# Shaping a minibinder for an actinomycete cyclase

A methionine at the very start of the target chain offers a binder both a greasy side chain to pack against and a strand backbone to pair with. The target is a cyclase from Actinomycetes, and its partner is a 94-residue minibinder. All structures and outcomes here are computed predictions, with nothing measured at the bench.

Target sequence: MIIARMAPADEHEVAAIFGSYDQTSMPHEIGVRSRSLFRFHELYVHLIEFDRPGPEAMKIAQSLPDFRRISEELRPYITAYDPNWQSPRDAMAQRFYHWTAAPEGVARPQAGGRR

Starting binder: SPREVEAELKEEDGSTIDFFAVLEDDGVFLSMFAVTEDGNVFYFMPVRVPPEHVEEARRLVDELAERPSEETLRKLVNLSFKLEGEEARAKRAQ

Here is the predicted structure of the unmutated complex.
């Protein structure tokens, strides 16, 4: 997840930049399953789903030249939402609720009592 | 190939910061992500270090690579956020 600032006028340019790189081998090398970009006023949210654990995918991404290139192309458009952020924690959304549906028919009761 | 340096910082809240630097002849690129204790991944705005800060960034990255320390890594993380903030303020002033 990335949370940042983007002017509404820059939507099409940012989408074009990602569209260009998503046609290369880079998303497959990283293991990107899907990418969604959202804007609410000047709030920018980028959600990425990976086909592998996120930390593994991000370590691969950080070593790729194309990751640096797309990051540089995006910099004119995507900036810190709060320019006074001073630490990683200031830039992290806090998950205050999480729920996962169980697959249908999965829950078998653990055998009670004796073994 | 450009010279690459990676380091990890463990925060007191159980989260980790994975820090990555690329040193080129004419510049420095800094990037990082955080993993929370419950496994969420947050990406931060990567920075290409502006010319007035390149010497400082190179010195810190070289020090980190030669003598890894939490102090040096925190200086680089703080520099990355300072630069991001400066860019955001400059853009908003336009």
């Amino acid at each position: 997840m990335i949370i940042a600032r983007m002017a509404p006028a820059d939507e099409h340019e940012v989408a074009a930049i990602f569209g260009s790189y998503d046609q290369t081998s880079m998303p497959h090398e990283i293991g990107v399953r899907s990418r969604s970009l959202f804007r609410f006023h000047e709030l920018y949210v980028h959600l990425i789903e990976f086909d592998r654990p996120g930390p593994e995918a991000m370590k691969i991404a950080q070593s790729l030249p194309d990751f640096r290139r797309i990051s540089e192309e995006l910099r004119p458009y995507i900036t810190a939402y709060d320019p006074n952020w001073q630490s990683p924690r200031d830039a992290m959304a806090q998950r205050f609720y999480h729920w996962t549906a169980a697959p249908e028919g999965v829950a078998r009761p653990q055998a009670g009592g004796r073994r | 190939s450009p010279r690459e340096v990676e380091a990890e910082l463990k925060e007191e809240d159980g989260s980790t910061i994975d820090f990555f630097a690329v040193l080129e002849d004419d510049g420095v690129f800094l990037s990082m992500f955080a993993v929370t204790e419950d496994g969420n991944v947050f990406y931060f705005m990567p920075v290409r270090v502006p010319p007035e800060h390149v010497e400082e960034a190179r010195r810190l990255v070289d020090e980190l690579a030669e003598r890894p320390s939490e102090e040096t890594l925190r200086k680089l993380v703080n520099l990355s956020f300072k630069l991001e903030g400066e860019e955001a303020r400059a853009k908003r002033a336009q």

In the starting model, binder strand 4 pairs with that methionine, target M1. Strands 2 and 3 lie against the target's helices, while binder helix 2 follows a long target loop. Each candidate is made from the best design so far, called the template, and compared with it.

## S31D

Q: Binder S31, in strand 3, hydrogen-bonds to target Q62. What happens with an aspartate here?

A: The candidate ranks worse and is set aside. D31 keeps the bond and packs against target Q62, but other contacts disappear, including the salt bridge from binder D18 to target K59. The added charge may disturb this polar network.

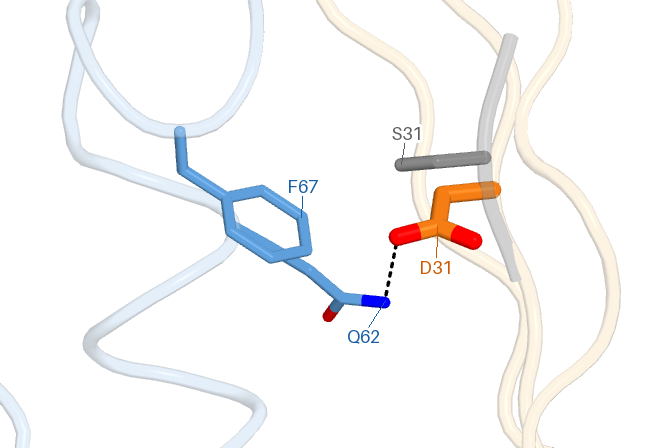
S31D beside target Q62 and F67, with the old side chain gray, the new one orange and target residues blue. In every panel, a dashed line is a polar contact in that particular model; the text goes by what most predictions agree on, which may be fewer bonds.

## F42M

Q: Binder F42, in strand 4, rests on target M1, M92 and A93. How does methionine compare?

A: It is predicted to be tolerated, without gain, so the template stays. M42 retains target M92 and A93 and trades M1 for I3. A long, flexible hydrophobic chain can apparently stand in for the ring.

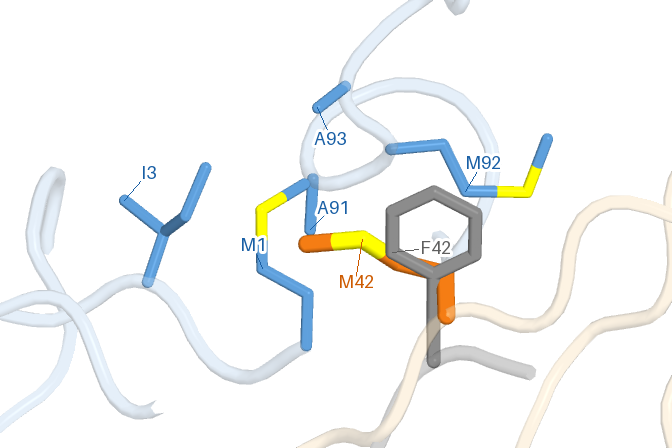
F42M with target M1, I3, A91, M92 and A93.

## E8T

Q: Binder E8, in strand 1, has no lasting contact with the target. Does threonine make a difference?

A: Predicted affinity is essentially unchanged, and E8 remains. T8 makes no lasting contact either, which probably explains the indifference.

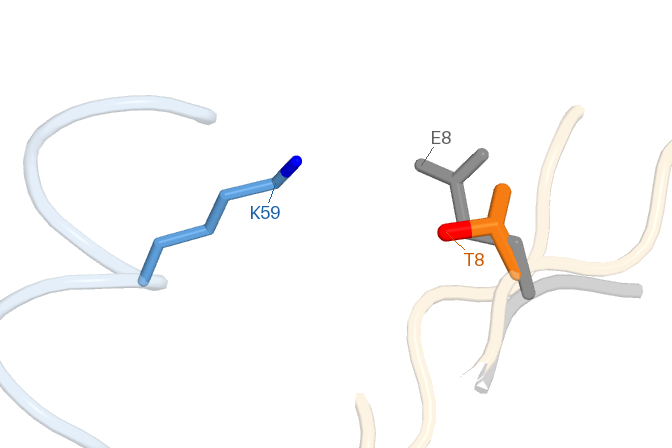
E8T shown with target K59.

## F44I

Q: Binder F44, in strand 4, lies against target P88, A91 and M92. What does the smaller isoleucine do?

A: The substitution is predicted to be neutral and is not adopted. I44 only grazes target P88 and A91, and the backbone bonds from binder V41 and Y43 to target M1 are lost. The contacts do not explain why this costs so little.

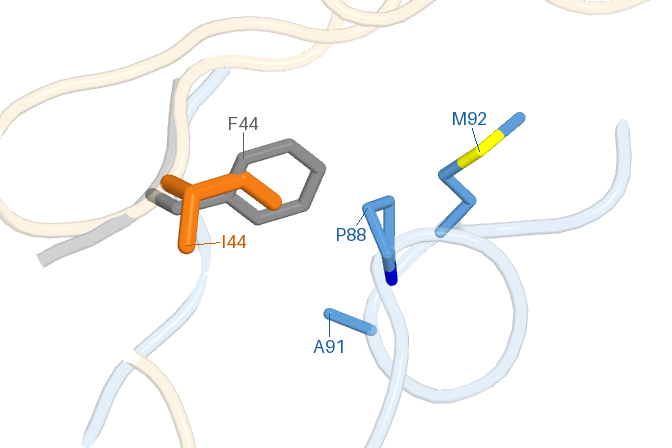
F44I with target P88, A91 and M92.

## E24T+F33K+E87D

Q: Binder E24 in strand 2 brushes target R68, and binder F33 in strand 3 covers target P55, M58, K59 and Q62. Binder E87 in helix 2 forms a salt bridge with target R75. What follows from threonine, lysine and aspartate, respectively?

A: Predicted affinity decreases sharply, and the template stands. The binder can no longer be placed reliably on the target. Putting a charge against a largely nonpolar patch beside target K59 is a plausible cause, but the three substitutions cannot be judged separately.

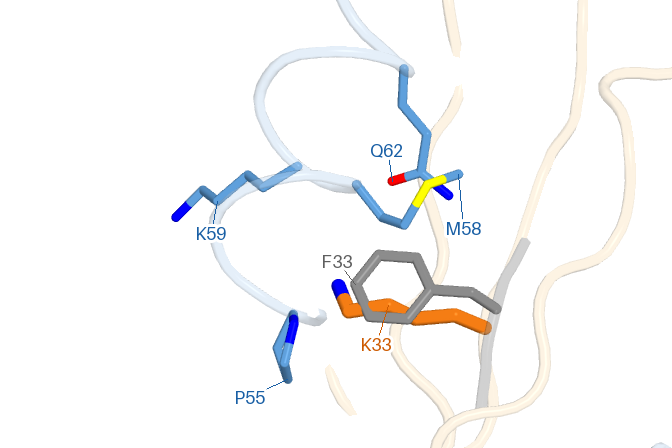
F33K with target P55, M58, K59 and Q62.

## I17V+Y43A+F44Y

Q: Binder I17 in strand 2 touches target P88. In strand 4, binder Y43 pairs with the backbone of target M1 and contacts target M1, I2, I48, F50 and M58, while binder F44 meets target P88, A91 and M92. What comes of trimming the first two and adding a hydroxyl to the third?

A: The combination is predicted to be advantageous and becomes the template. V17 still touches target P88, and A43 keeps its backbone bond and its contact with target I2. Y44 packs against target P88 and A91 and hydrogen-bonds to the P88 backbone. Binder F29 also gains target F67, and binder M45 gains target A4.

The new bond may anchor the ring, or the smaller residue at 43 may let the sheet settle. No candidate isolates either effect.

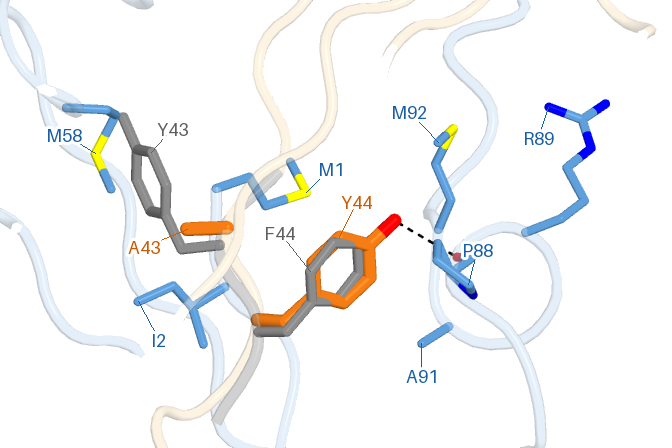
Y43A+F44Y with target M1, I2, M58, P88, R89, A91 and M92.

## F20A

Q: Binder F20, in strand 2, leans on target Q62 and S63. What if its ring is removed?

A: The candidate ranks about level with the template, which keeps F20. A20 still reaches target Q62, suggesting that the ring adds little on this polar surface.

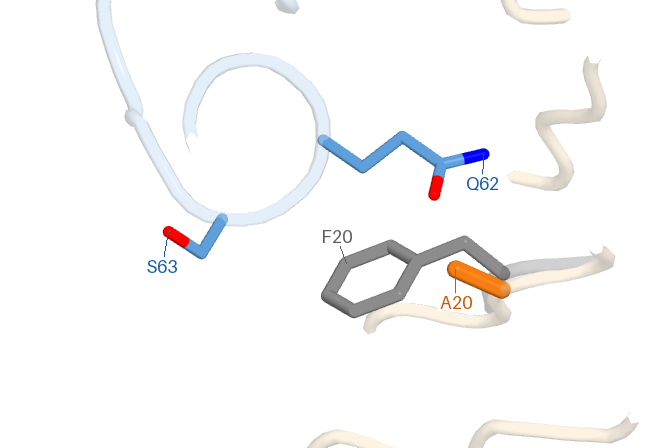
F20A with target Q62 and S63.

## D13W+F42Q+K91Y

Q: Binder loop residue D13 forms a salt bridge with target R89, and binder F42 now contacts target M1, I3, A91, M92 and A93. Binder K91 in helix 2 bonds to the backbone of target P76 and touches T79. How do tryptophan, glutamine and tyrosine fare in their places?

A: Together they are predicted to be severely damaging, and none is kept. No dependable binding arrangement emerges. A polar glutamine in the hydrophobic cluster could be responsible, as could swapping either charged residue for a bulky ring.

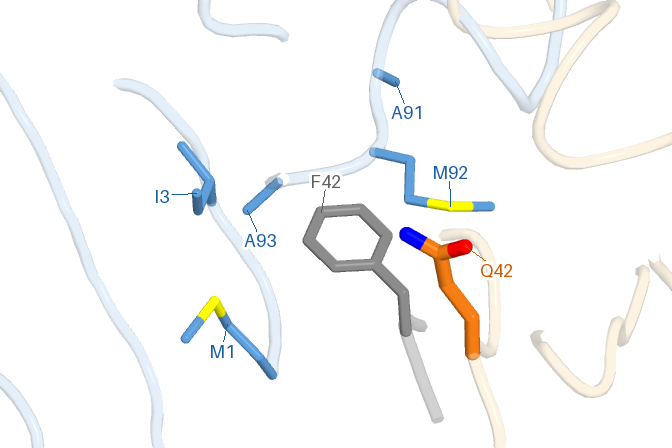
F42Q laid onto the earlier design's pose, with target M1, I3, A91, M92 and A93.

## N78P

Q: Binder N78, in helix 2, makes only glancing contact with target Q86. What is the effect of proline?

A: This candidate ranks far worse and is dropped. P78 has no stable target contact, and distant contacts shift, with binder F29 leaving target F67 and S71 for E72. Proline lacks the backbone hydrogen a helix needs, so it probably distorts helix 2 and changes how the binder sits.

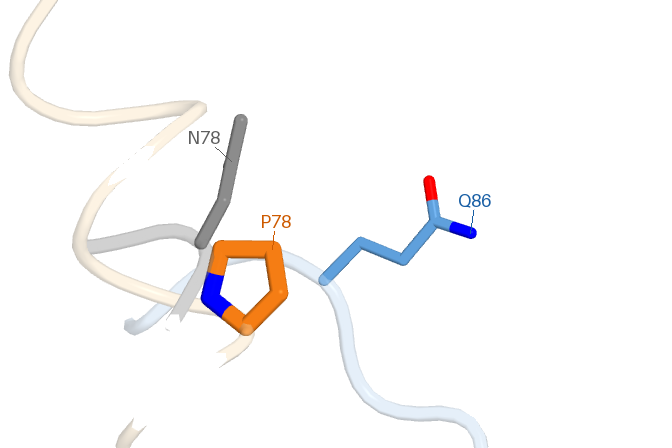
N78P with target Q86.

## R48K

Q: Binder R48, in a loop, packs against target E72 and forms a salt bridge with it. How does lysine behave?

A: The exchange is predicted to be neutral, leaving R48 in place. K48 touches target E72 without the bridge, so that charge pair seems to contribute little.

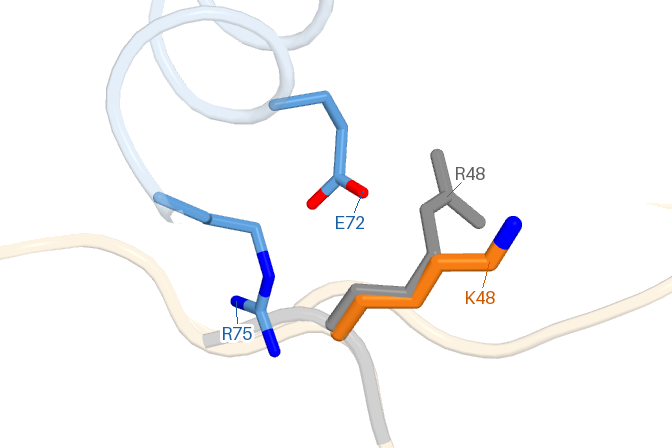
R48K with target E72 and R75.

## F20V+F33L+F42L

Q: Binder F20 contacts target Q62 and S63, binder F33 the helix around target M58, and binder F42 the cluster around target M1 and M92. What if all three rings become smaller aliphatic groups?

A: The set is predicted to be strongly deleterious, so the template holds. V20 keeps only target Q62, L33 loses target P55, and L42 keeps only target M92. Because F20A is tolerated, thinner packing at 33 or 42 is the likelier cause, though their shares are unknown.

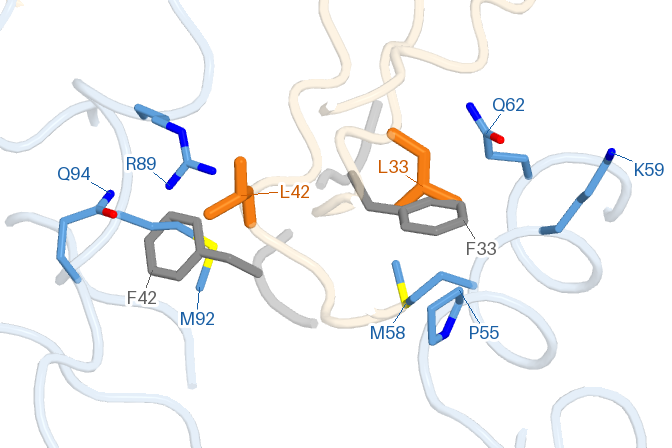
F33L+F42L with target P55, M58, K59, Q62, R89, M92 and Q94.

## E84Q

Q: Binder E84, in helix 2, sits against target A80. What happens when its charge goes but its shape stays?

A: Predicted affinity increases, and Q84 enters the template. It only skims target A80, but binder D18 and the backbone of binder M32 gain hydrogen bonds to target Q62, and binder S31 meets target F67. A neutral amide may be easier to accommodate beside alanine, although the local contacts do not explain those distant gains.

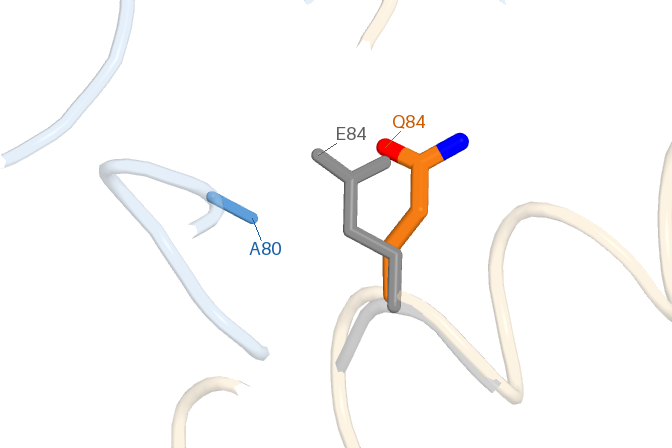
E84Q with target A80.

## A88E

Q: Binder A88, in helix 2, touches target P83. What does a longer, charged glutamate bring?

A: The candidate ranks worse, so alanine stays. E88 keeps target P83 and adds a salt bridge to target R5 and a hydrogen bond to target T79, while binder R92 stops packing against R5. The cost of stripping water from the carboxylate may outweigh the new bonds.

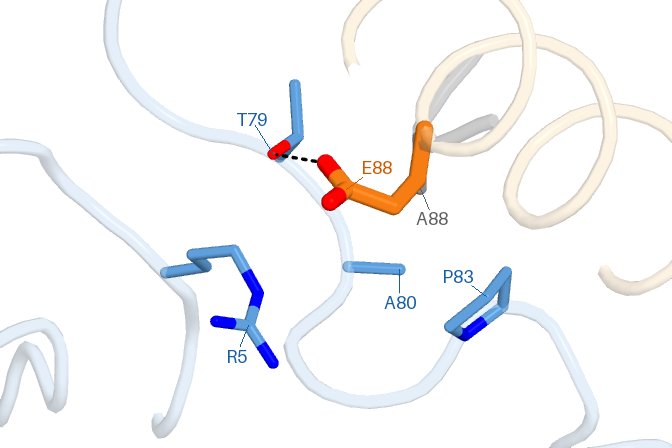
A88E with target R5, T79, A80 and P83.

## F20K+V22D+F42V

Q: In strand 2, binder F20 touches target Q62 and S63, and binder V22 touches target R68. Binder F42 spans target M1, I3 and A91 to A93. What results from charging the first two and shrinking the third?

A: Predicted affinity decreases, and the template is unchanged. K20 bonds to the backbone of target Q62 and D22 forms a salt bridge with target R68, but V42 reaches only target M92. Lost hydrophobic packing may outweigh the polar gains, though no single substitution can be blamed.

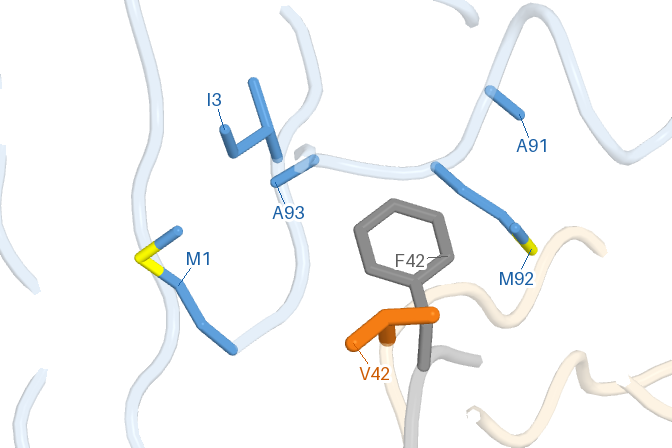
F42V with target M1, I3, A91, M92 and A93.

## D18L

Q: Binder D18, in strand 2, forms a salt bridge with target K59 and a hydrogen bond with target Q62. How does the similarly shaped but nonpolar leucine do?

A: It is predicted to be highly damaging and is discarded. L18 merely rests against target K59. The bridge from binder E6 to target K59 and the bond from binder M32 to target Q62 also vanish, suggesting that the aspartate supports a wider polar network.

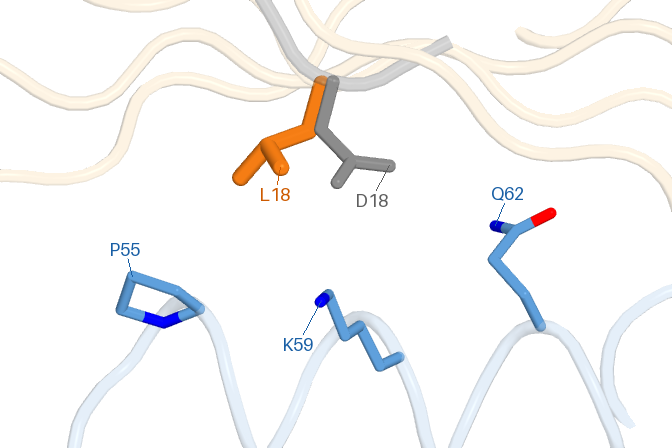
D18L with target P55, K59 and Q62.

## M45L

Q: Binder M45, in the loop after strand 4, contacts target I78 and T79. What changes with a branched leucine?

A: The substitution is predicted to be beneficial and joins the template. L45 keeps those contacts and adds target A4 and A80. Its compact branch probably fits this mostly nonpolar patch more snugly.

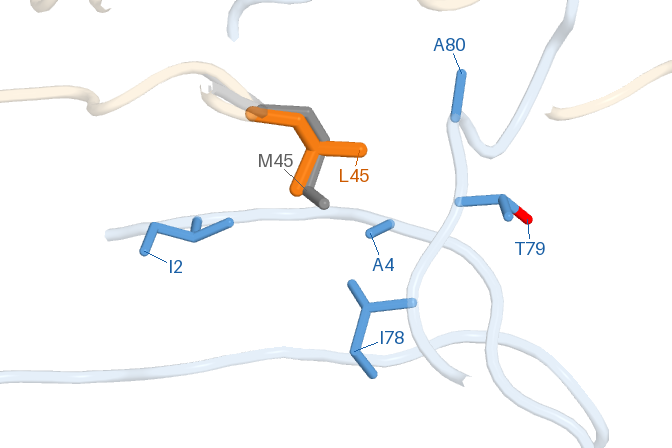
M45L with target I2, A4, I78, T79 and A80.

## I17V+Y43A+F44Y+M45L+E84Q

The best design overall carries these five substitutions and ranks far better than the start, with a confidently modelled interface.

Final binder: SPREVEAELKEEDGSTVDFFAVLEDDGVFLSMFAVTEDGNVFAYLPVRVPPEHVEEARRLVDELAERPSEETLRKLVNLSFKLQGEEARAKRAQ

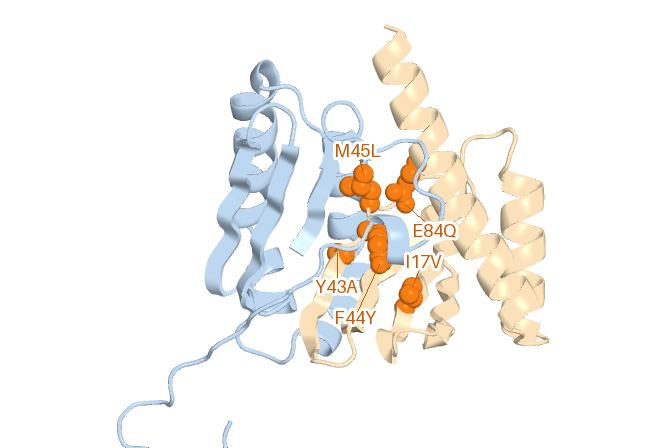
The whole final complex, with the target pale blue, the binder pale orange and side chains that differ from the start as orange spheres.

## What this target wants from a binder

The predictions favor a hydrophobic center around the strand that pairs with target M1. Binder position 42 suits a large nonpolar side chain, phenylalanine or methionine, that reaches target I3, M92 and A93. Leucine at 45 suits the patch around target I78, and phenylalanine at 33 covers the helix at target P55 and M58, though its replacements appear only in combinations. Valine at 17, alanine at 43 and tyrosine at 44 are favored as a group.

Around that center, the models prefer aspartate at binder position 18, facing target K59 and Q62. They also prefer serine at 31, glutamine at 84 and alanine at 88 to the acidic residues tried there. Binder positions 8, 20 and 48 tolerate the single substitutions tested.

The predictions argue against proline within helix 2, a nonpolar replacement for binder D18, and combinations that put short or polar side chains at 33 or 42. They also caution against trusting a new salt bridge on sight, since a candidate can gain one and still lose predicted affinity.